Side-chain swaps in a minibinder against an AAA domain-containing protein

Target, an AAA domain-containing protein from the TACK group (possibly a single domain of it): MGKSTALLLAIKRLLDEGVNPKAIFYYSCDMLADYRELDEVLGDFIKVKRMNNVRSAYIFLDEITYPREWYRALKSRIDRGDWVVINIS

Starting design, an 82-residue helical minibinder: MSEEEKEILKLLAKKVEENPEVAEELGKSPKAYENLISQLQFYVLRAKKDPEKTIESLRKLGNSGILEVMLKIVEEIKKEQQ

Co-folded model of the target and the binder:
Amino acid sequence: MGKSTALLLAIKRLLDEGVNPKAIFYYSCDMLADYRELDEVLGDFIKVKRMNNVRSAYIFLDEITYPREWYRALKSRIDRGDWVVINIS
Amino acid sequence: MSEEEKEILKLLAKKVEENPEVAEELGKSPKAYENLISQLQFYVLRAKKDPEKTIESLRKLGNSGILEVMLKIVEEIKKEQQ
Repeated sequence: MGKSTALLLAIKRLLDEGVNPKAIFYYSCDMLADYRELDEVLGDFIKVKRMNNVRSAYIFLDEITYPREWYRALKSRIDRGDWVVINIS
Repeated sequence: MSEEEKEILKLLAKKVEENPEVAEELGKSPKAYENLISQLQFYVLRAKKDPEKTIESLRKLGNSGILEVMLKIVEEIKKEQQ
């Protein structure tokens, strides 16, 4: 009832505010070893948003600081201005 | 529409039908249904590369009916890739 309920409510609020349904994603990071694996996750999120012709998107990330050197994955992405990370931990 | 997207739509319709509470919730919101399709595209892509961590990531987000439907679909697609 806790975390998944809060996530779904946050998504509902974004949808009610008019955010493109194809522009909202989520992932839990606490099984990722380091920034390289987090970078793969972010790359795949960006790939899907591009496939859906979505320019600006949101990704909810649980435990974003768990992967070693997580900040390097954020620093290295060239699409940084086209998406927003929302930490739900 | 890609063949992968068609498979996702087919599996989603089946799993939602099998889960009346989820079917009721998604029936109230075409936008939520559309969002779930896009989120499934993402998780299916991740599962092809790293199936175990992808499944665990989904489990860590919670046990809501929608998340359970997603988990079942990802697991079924993973089996088809063996």

The site centred on a target strand running from Ile24 to Ser28, with exposed backbone and the aromatic side chains of Phe25, Tyr26 and Tyr27. Leu15, Pro21 and Lys22 lay on one flank, and acidic Asp30, Glu37 and Asp44 on the other. The binder met this surface mainly with its third and fourth helices. All structures and changes in binding described here came from computation, and none from measurement. Each candidate was compared with the working design, the best one up to that point.

1. N19D put a negative charge on binder Asn19, a loop residue with no lasting contact with the target. Predicted binding was reduced. Asp19 also stayed clear of the target. Binder residues 39 and 67 lost touch with target Tyr26, but nothing local explained why.

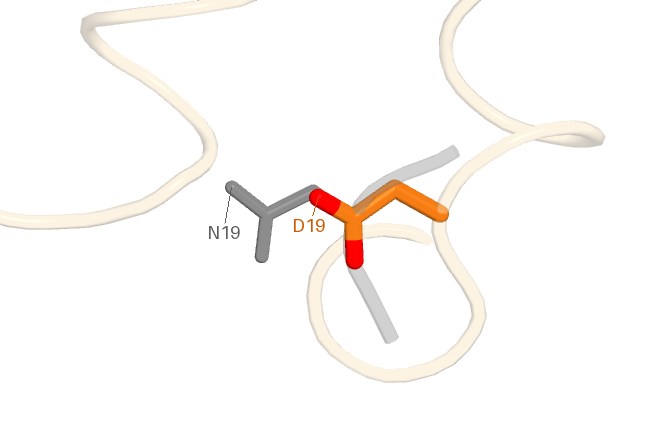
The N19D swap, with no target residue near enough to draw; close-ups show the old side chain in gray, the new in orange and target residues in blue. Here and below, any dashes link polar atoms that lie close in one sampled model; the text counts only contacts that most of the models share.

2. R46E reversed the charge of Arg46, in the binder's third helix, which lay against target Val41 and formed a salt bridge with Asp44. The candidate was expected to be a much weaker binder. Glu46 reached the same residues but set its negative charge beside Asp44, and the binder sat differently, losing hydrogen bonds to the backbone of target Ser28 and Met31. Repulsion in place of attraction was the likely cause.

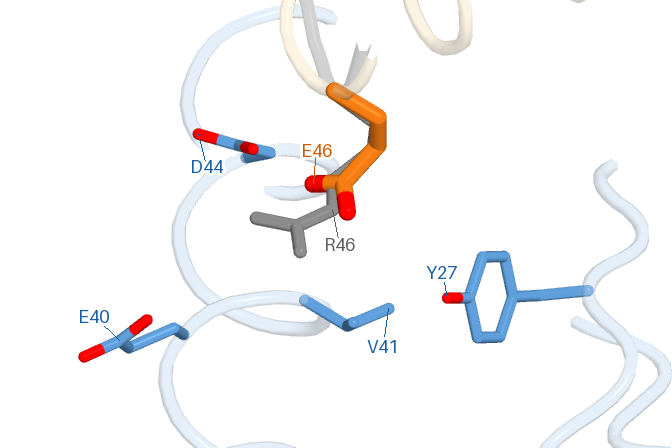
R46E beside target Tyr27, Glu40, Val41 and Asp44.

3. L36Q made a hydrophobic position in the third helix polar; binder Leu36 had no consistent target contact. Predicted binding fell sharply. Gln36 had none either, yet binder Phe42 left target Phe25, and binder Tyr43 lost its hydrogen bond to the Tyr26 backbone. The leucine may have supported the fold that held this helix in place.

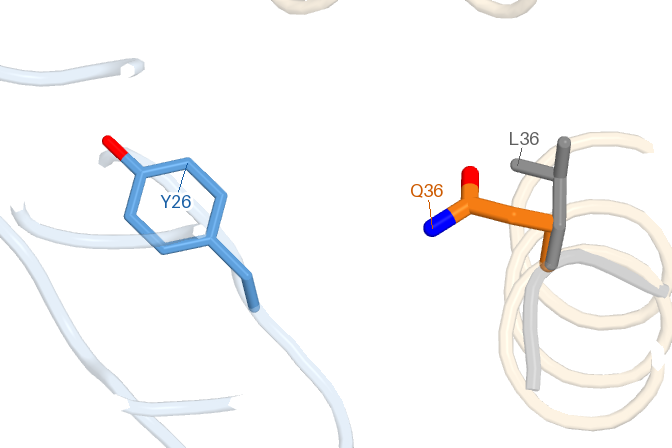
L36Q with target Tyr26.

4. N35E replaced Asn35, also in the binder's third helix, which hydrogen-bonded to the backbone of target Pro21 and Ile24. The swap reduced predicted binding. Glu35 merely grazed target Lys22, and those hydrogen bonds were gone. A carboxylate cannot donate to backbone carbonyls as an amide can, which probably accounted for the loss.

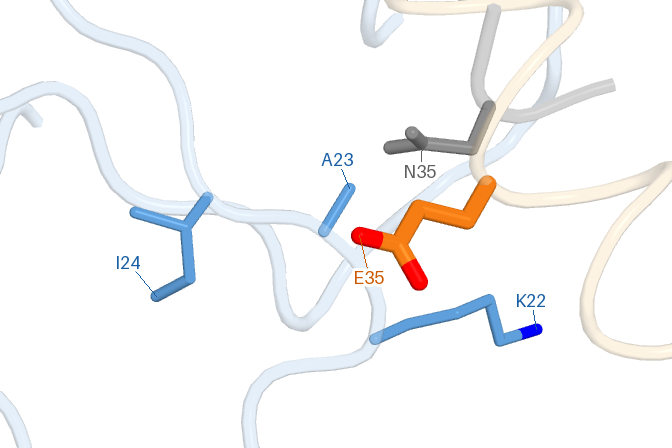
N35E near target Lys22, Ala23 and Ile24, with the old binder laid onto the new pose.

5. R46W put a bulky aromatic in place of binder Arg46, the partner of target Val41 and Asp44. Predicted binding was greatly reduced. Trp46 touched target Glu40, Val41 and Asp44 and hydrogen-bonded to Asp44, but could not form a salt bridge. A neutral ring seemed a poor substitute for a cation on this acidic patch.

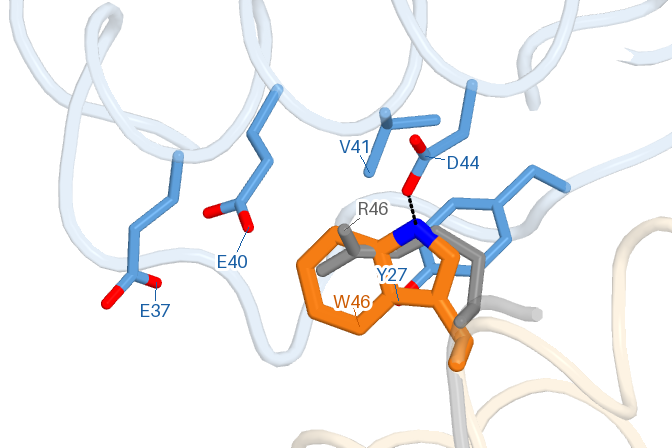
R46W among target Tyr27, Glu37, Glu40, Val41 and Asp44.

6. S57N enlarged Ser57, in the binder's fourth helix, which sat against target Tyr27 and Ser28 and hydrogen-bonded to the Ser28 backbone. A far weaker binder was predicted. Asn57 kept those contacts, while binder Gln39 and Tyr43 lost contact with target Tyr26 and Tyr27, respectively. The larger side chain may have crowded a close fit.

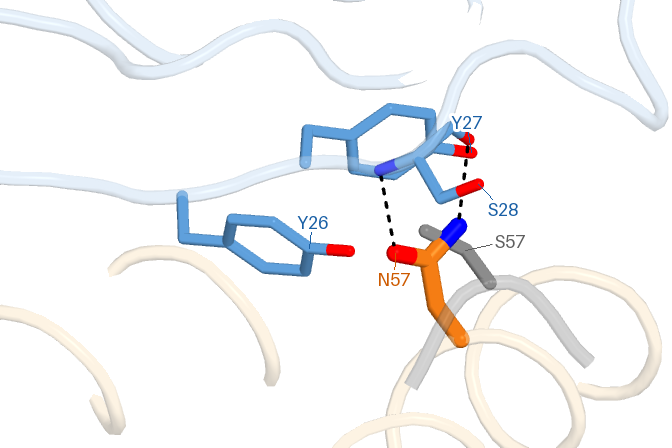
S57N against target Tyr26, Tyr27 and Ser28.

7. A32L lengthened Ala32, early in the binder's third helix, which only brushed target Leu15. Predicted binding was improved, and this candidate became the working design. Leu32 made light contact with target Ile11, Lys12 and Leu15, and binder Glu25 gained a salt bridge with Lys12. Extra hydrophobic surface facing this target helix plausibly helped, although the contact was loose.

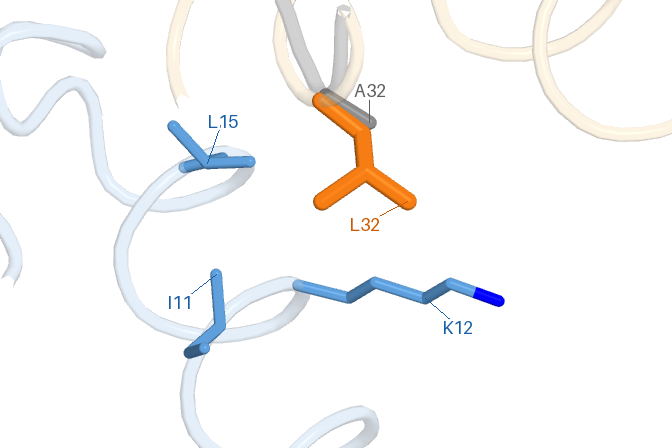
A32L facing target Ile11, Lys12 and Leu15.

8. R46K kept the positive charge with which binder Arg46 engaged target Asp44, next to Val41. The candidate was expected to be a weaker binder. Lys46 retained both contacts, salt bridge included, and reached target Tyr27, but binder Lys53 lost its hydrogen bond to the Met31 backbone. Charge alone appeared insufficient; arginine's reach and broad hydrogen-bonding tip may also have mattered.

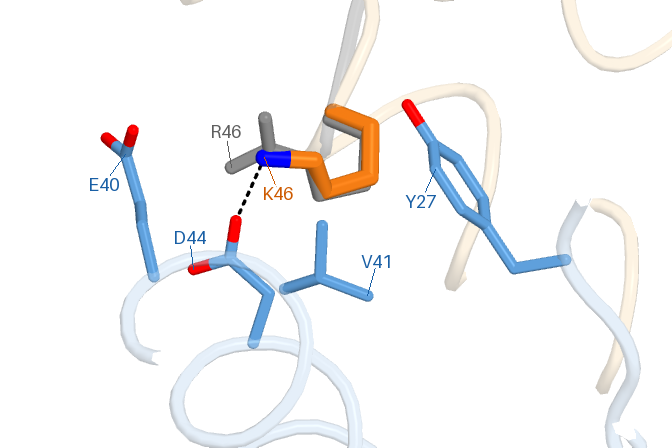
R46K with target Tyr27, Glu40, Val41 and Asp44.

9. S38D introduced an acid at Ser38, in the binder's third helix, which rested against target Lys22 and Phe25. Predicted binding declined. Asp38 kept both contacts and added a salt bridge with Lys22 and a hydrogen bond to target Asn52, so the contacts did not explain the result. Stripping water from a carboxylate beside Phe25 may have cost more than these bonds repaid.

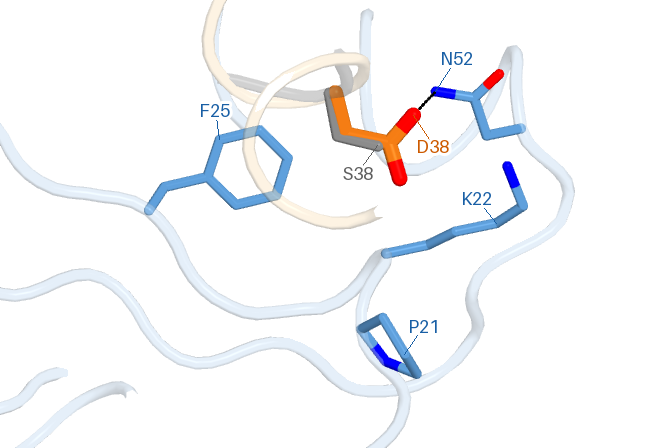
S38D near target Pro21, Lys22, Phe25 and Asn52.

10. K60D reversed the charge of Lys60, in the binder's fourth helix, which touched target Ser28 and formed a salt bridge with Asp30. Predicted binding was essentially unchanged, and the swap was not kept. Asp60 paired with target Lys3 and hydrogen-bonded to Ser28, but lay close to the like charges of Asp30 and Asp62. Gains and penalties probably cancelled.

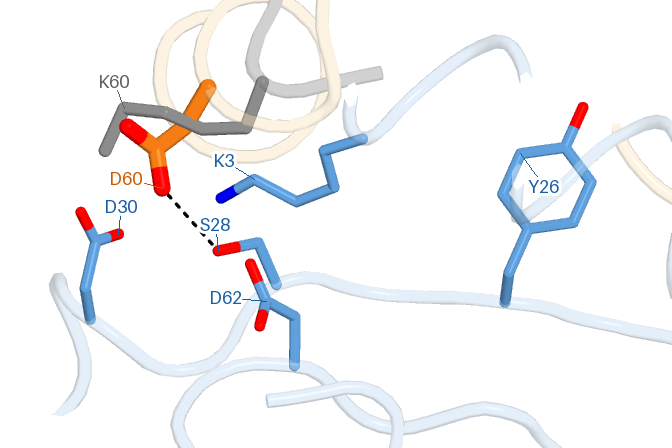
K60D among target Lys3, Tyr26, Ser28, Asp30 and Asp62.

11. Q39N shortened Gln39, in the binder's third helix, which in the working design touched target Phe25 and hydrogen-bonded to the backbone of Ile24 and Tyr26. A stronger binder was predicted, and the swap joined A32L in the working design. Asn39 preserved those interactions and also lay against Tyr26, while binder Phe42 reached target Val48. The shorter, less flexible amide may have let the helix settle more snugly on the strand.

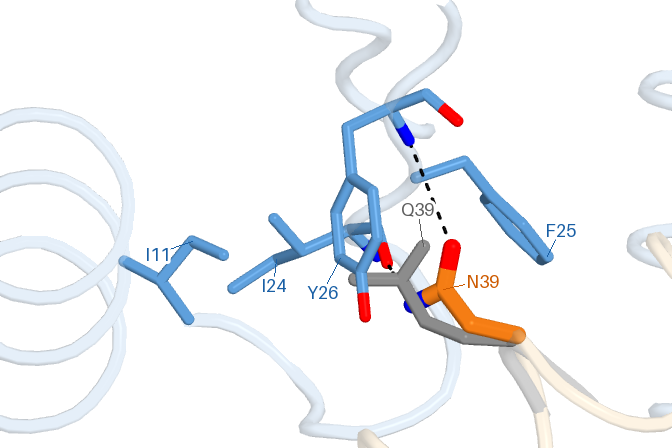
Q39N beside target Ile11, Ile24, Phe25 and Tyr26.

12. N35S trimmed binder Asn35, whose amide bridged the backbone of target Pro21 and Ile24. This lowered predicted binding. Ser35 touched target Ile11 and held the bond to Pro21, but not the one to Ile24. Together with N35E, this suggested that the position needed a side chain able to bond with both backbone sites.

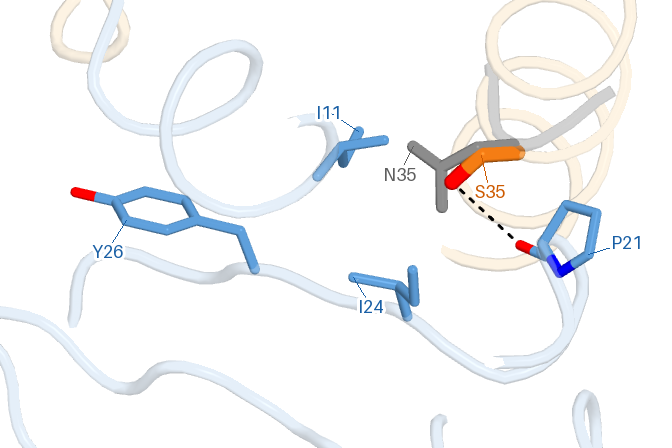
N35S with target Ile11, Pro21, Ile24 and Tyr26.

13. S57A removed the hydroxyl of binder Ser57, which met target Tyr27 and Ser28 and bonded to the Ser28 backbone. Predicted binding stayed about the same, so serine was retained. Ala57 touched both residues without the hydrogen bond. Small size therefore seemed more important here than the bond.

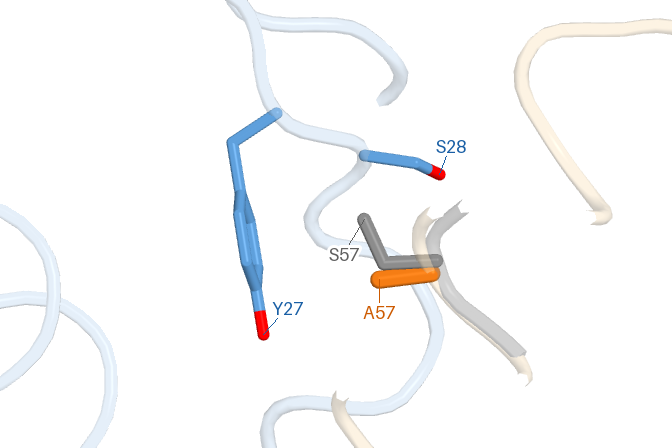
S57A against target Tyr27 and Ser28.

14. L32D placed an acid at binder Leu32, which by then rested on target Leu15. The candidate was expected to bind far more weakly. Asp32 scarcely reached Leu15, and the salt bridge between binder Glu25 and target Lys12 disappeared. As with A32L, the result pointed to a hydrophobic preference here, despite the nearby lysine.

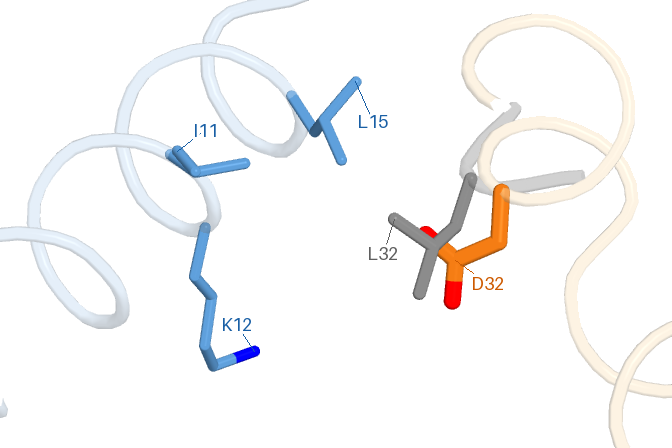
L32D facing target Ile11, Lys12 and Leu15.

15. L67F put an aromatic ring at Leu67, in the binder's fifth helix, which contacted target Ser4 and Tyr26. No clear change in binding was predicted, and leucine stayed. Phe67 additionally reached target Leu7 and Leu8, while binder Ser64 lost its backbone hydrogen bond to Ser4. That loss may have offset the wider contact.

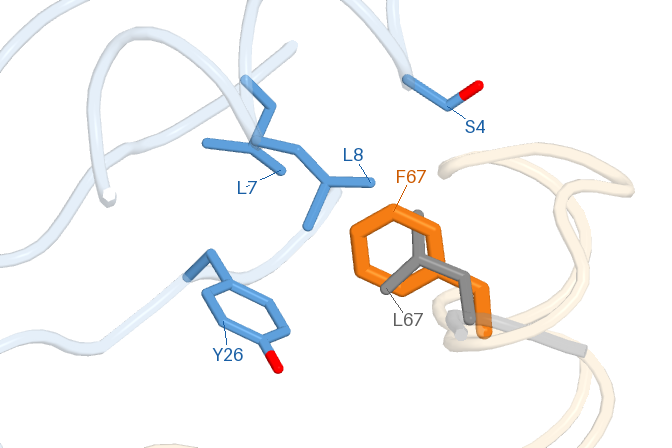
L67F among target Ser4, Leu7, Leu8 and Tyr26.

16. S57F brought a large ring to binder Ser57, the close neighbour of target Tyr27 and Ser28. Predicted binding was reduced. Phe57 spread across target Tyr26, Tyr27 and Ser28 without the hydrogen bond, and binder Asn39 and Phe42 lost contact with Tyr26 and Val48, respectively. Crowding was again plausible, though size alone could not explain why asparagine, tried on the starting design, had cost more.

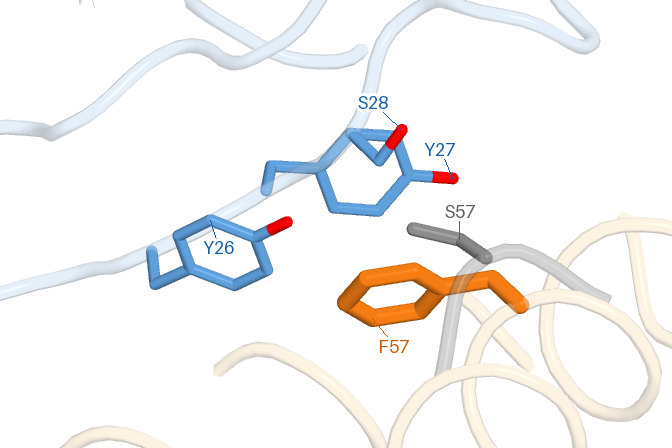
S57F against target Tyr26, Tyr27 and Ser28.

17. L45I altered the branching of Leu45, in the binder's third helix, which leaned on target Asp44. The swap left predicted binding about level and was not carried forward. Ile45 made the same contact, suggesting that either shape fitted.

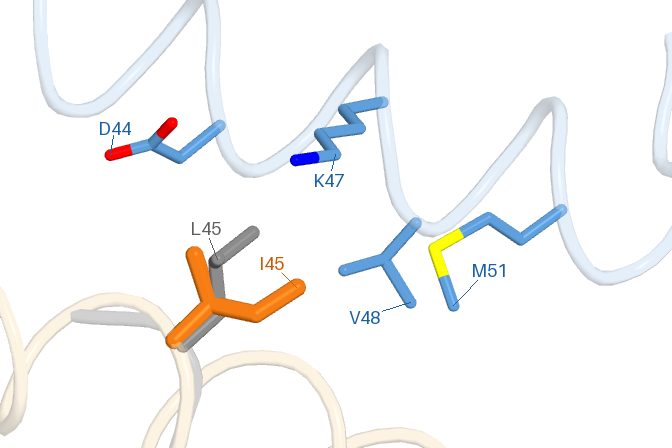
L45I near target Asp44, Lys47, Val48 and Met51.

18. E17K reversed the charge of Glu17, in the binder's first helix, which had no sustained contact with the target. Predicted binding was effectively unchanged, and the working design stood. Lys17 also remained off the interface, probably too distant for its charge to matter.

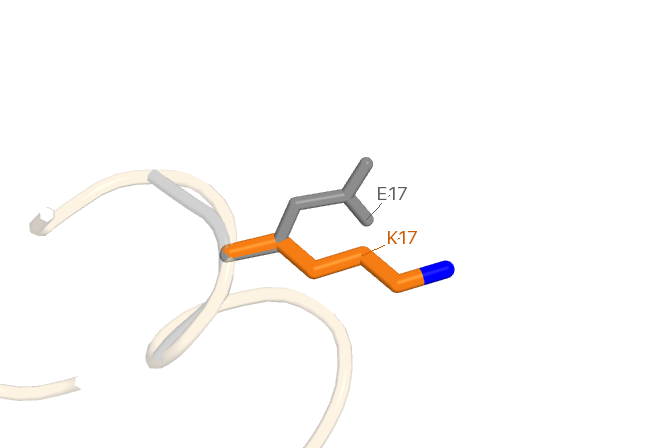
E17K, with no target residue close enough to draw.

The best design overall came from candidate 11 and carried A32L and Q39N. It was expected to be a stronger binder than the starting design, and its interface was modelled with confidence.

Final design: MSEEEKEILKLLAKKVEENPEVAEELGKSPKLYENLISNLQFYVLRAKKDPEKTIESLRKLGNSGILEVMLKIVEEIKKEQQ

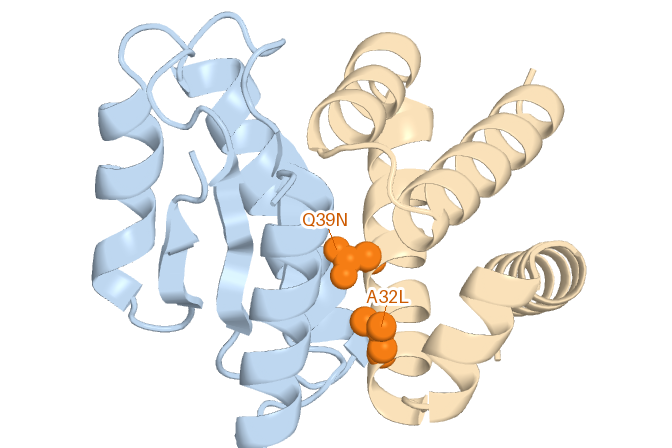
The final complex, with the target in pale blue, the binder in pale orange and the side chains that differ from the start as orange spheres.

For this target, the predictions favored short amides at binder positions 35 and 39, bonding to the backbone of target Pro21, Ile24 and Tyr26. They also favored leucine at binder 32 against target Leu15, arginine at 46 against Asp44, and serine or alanine at 57 against Tyr27 and Ser28. Binder Phe42, Tyr43 and Leu61 covered the strand's aromatic residues but were never varied, so their importance was only inferred. Binder positions 17, 45, 60 and 67 tolerated the swaps tried.

The predictions argued against acids at binder 32, 35, 38 and 46, against larger side chains at 57, and against assuming that residues off the interface, such as Asn19 and Leu36, were free to change. Added contacts alone did not reliably improve predicted binding; close fit to the strand, with hydrophobic cover on one flank and arginine on the other, appeared to matter more.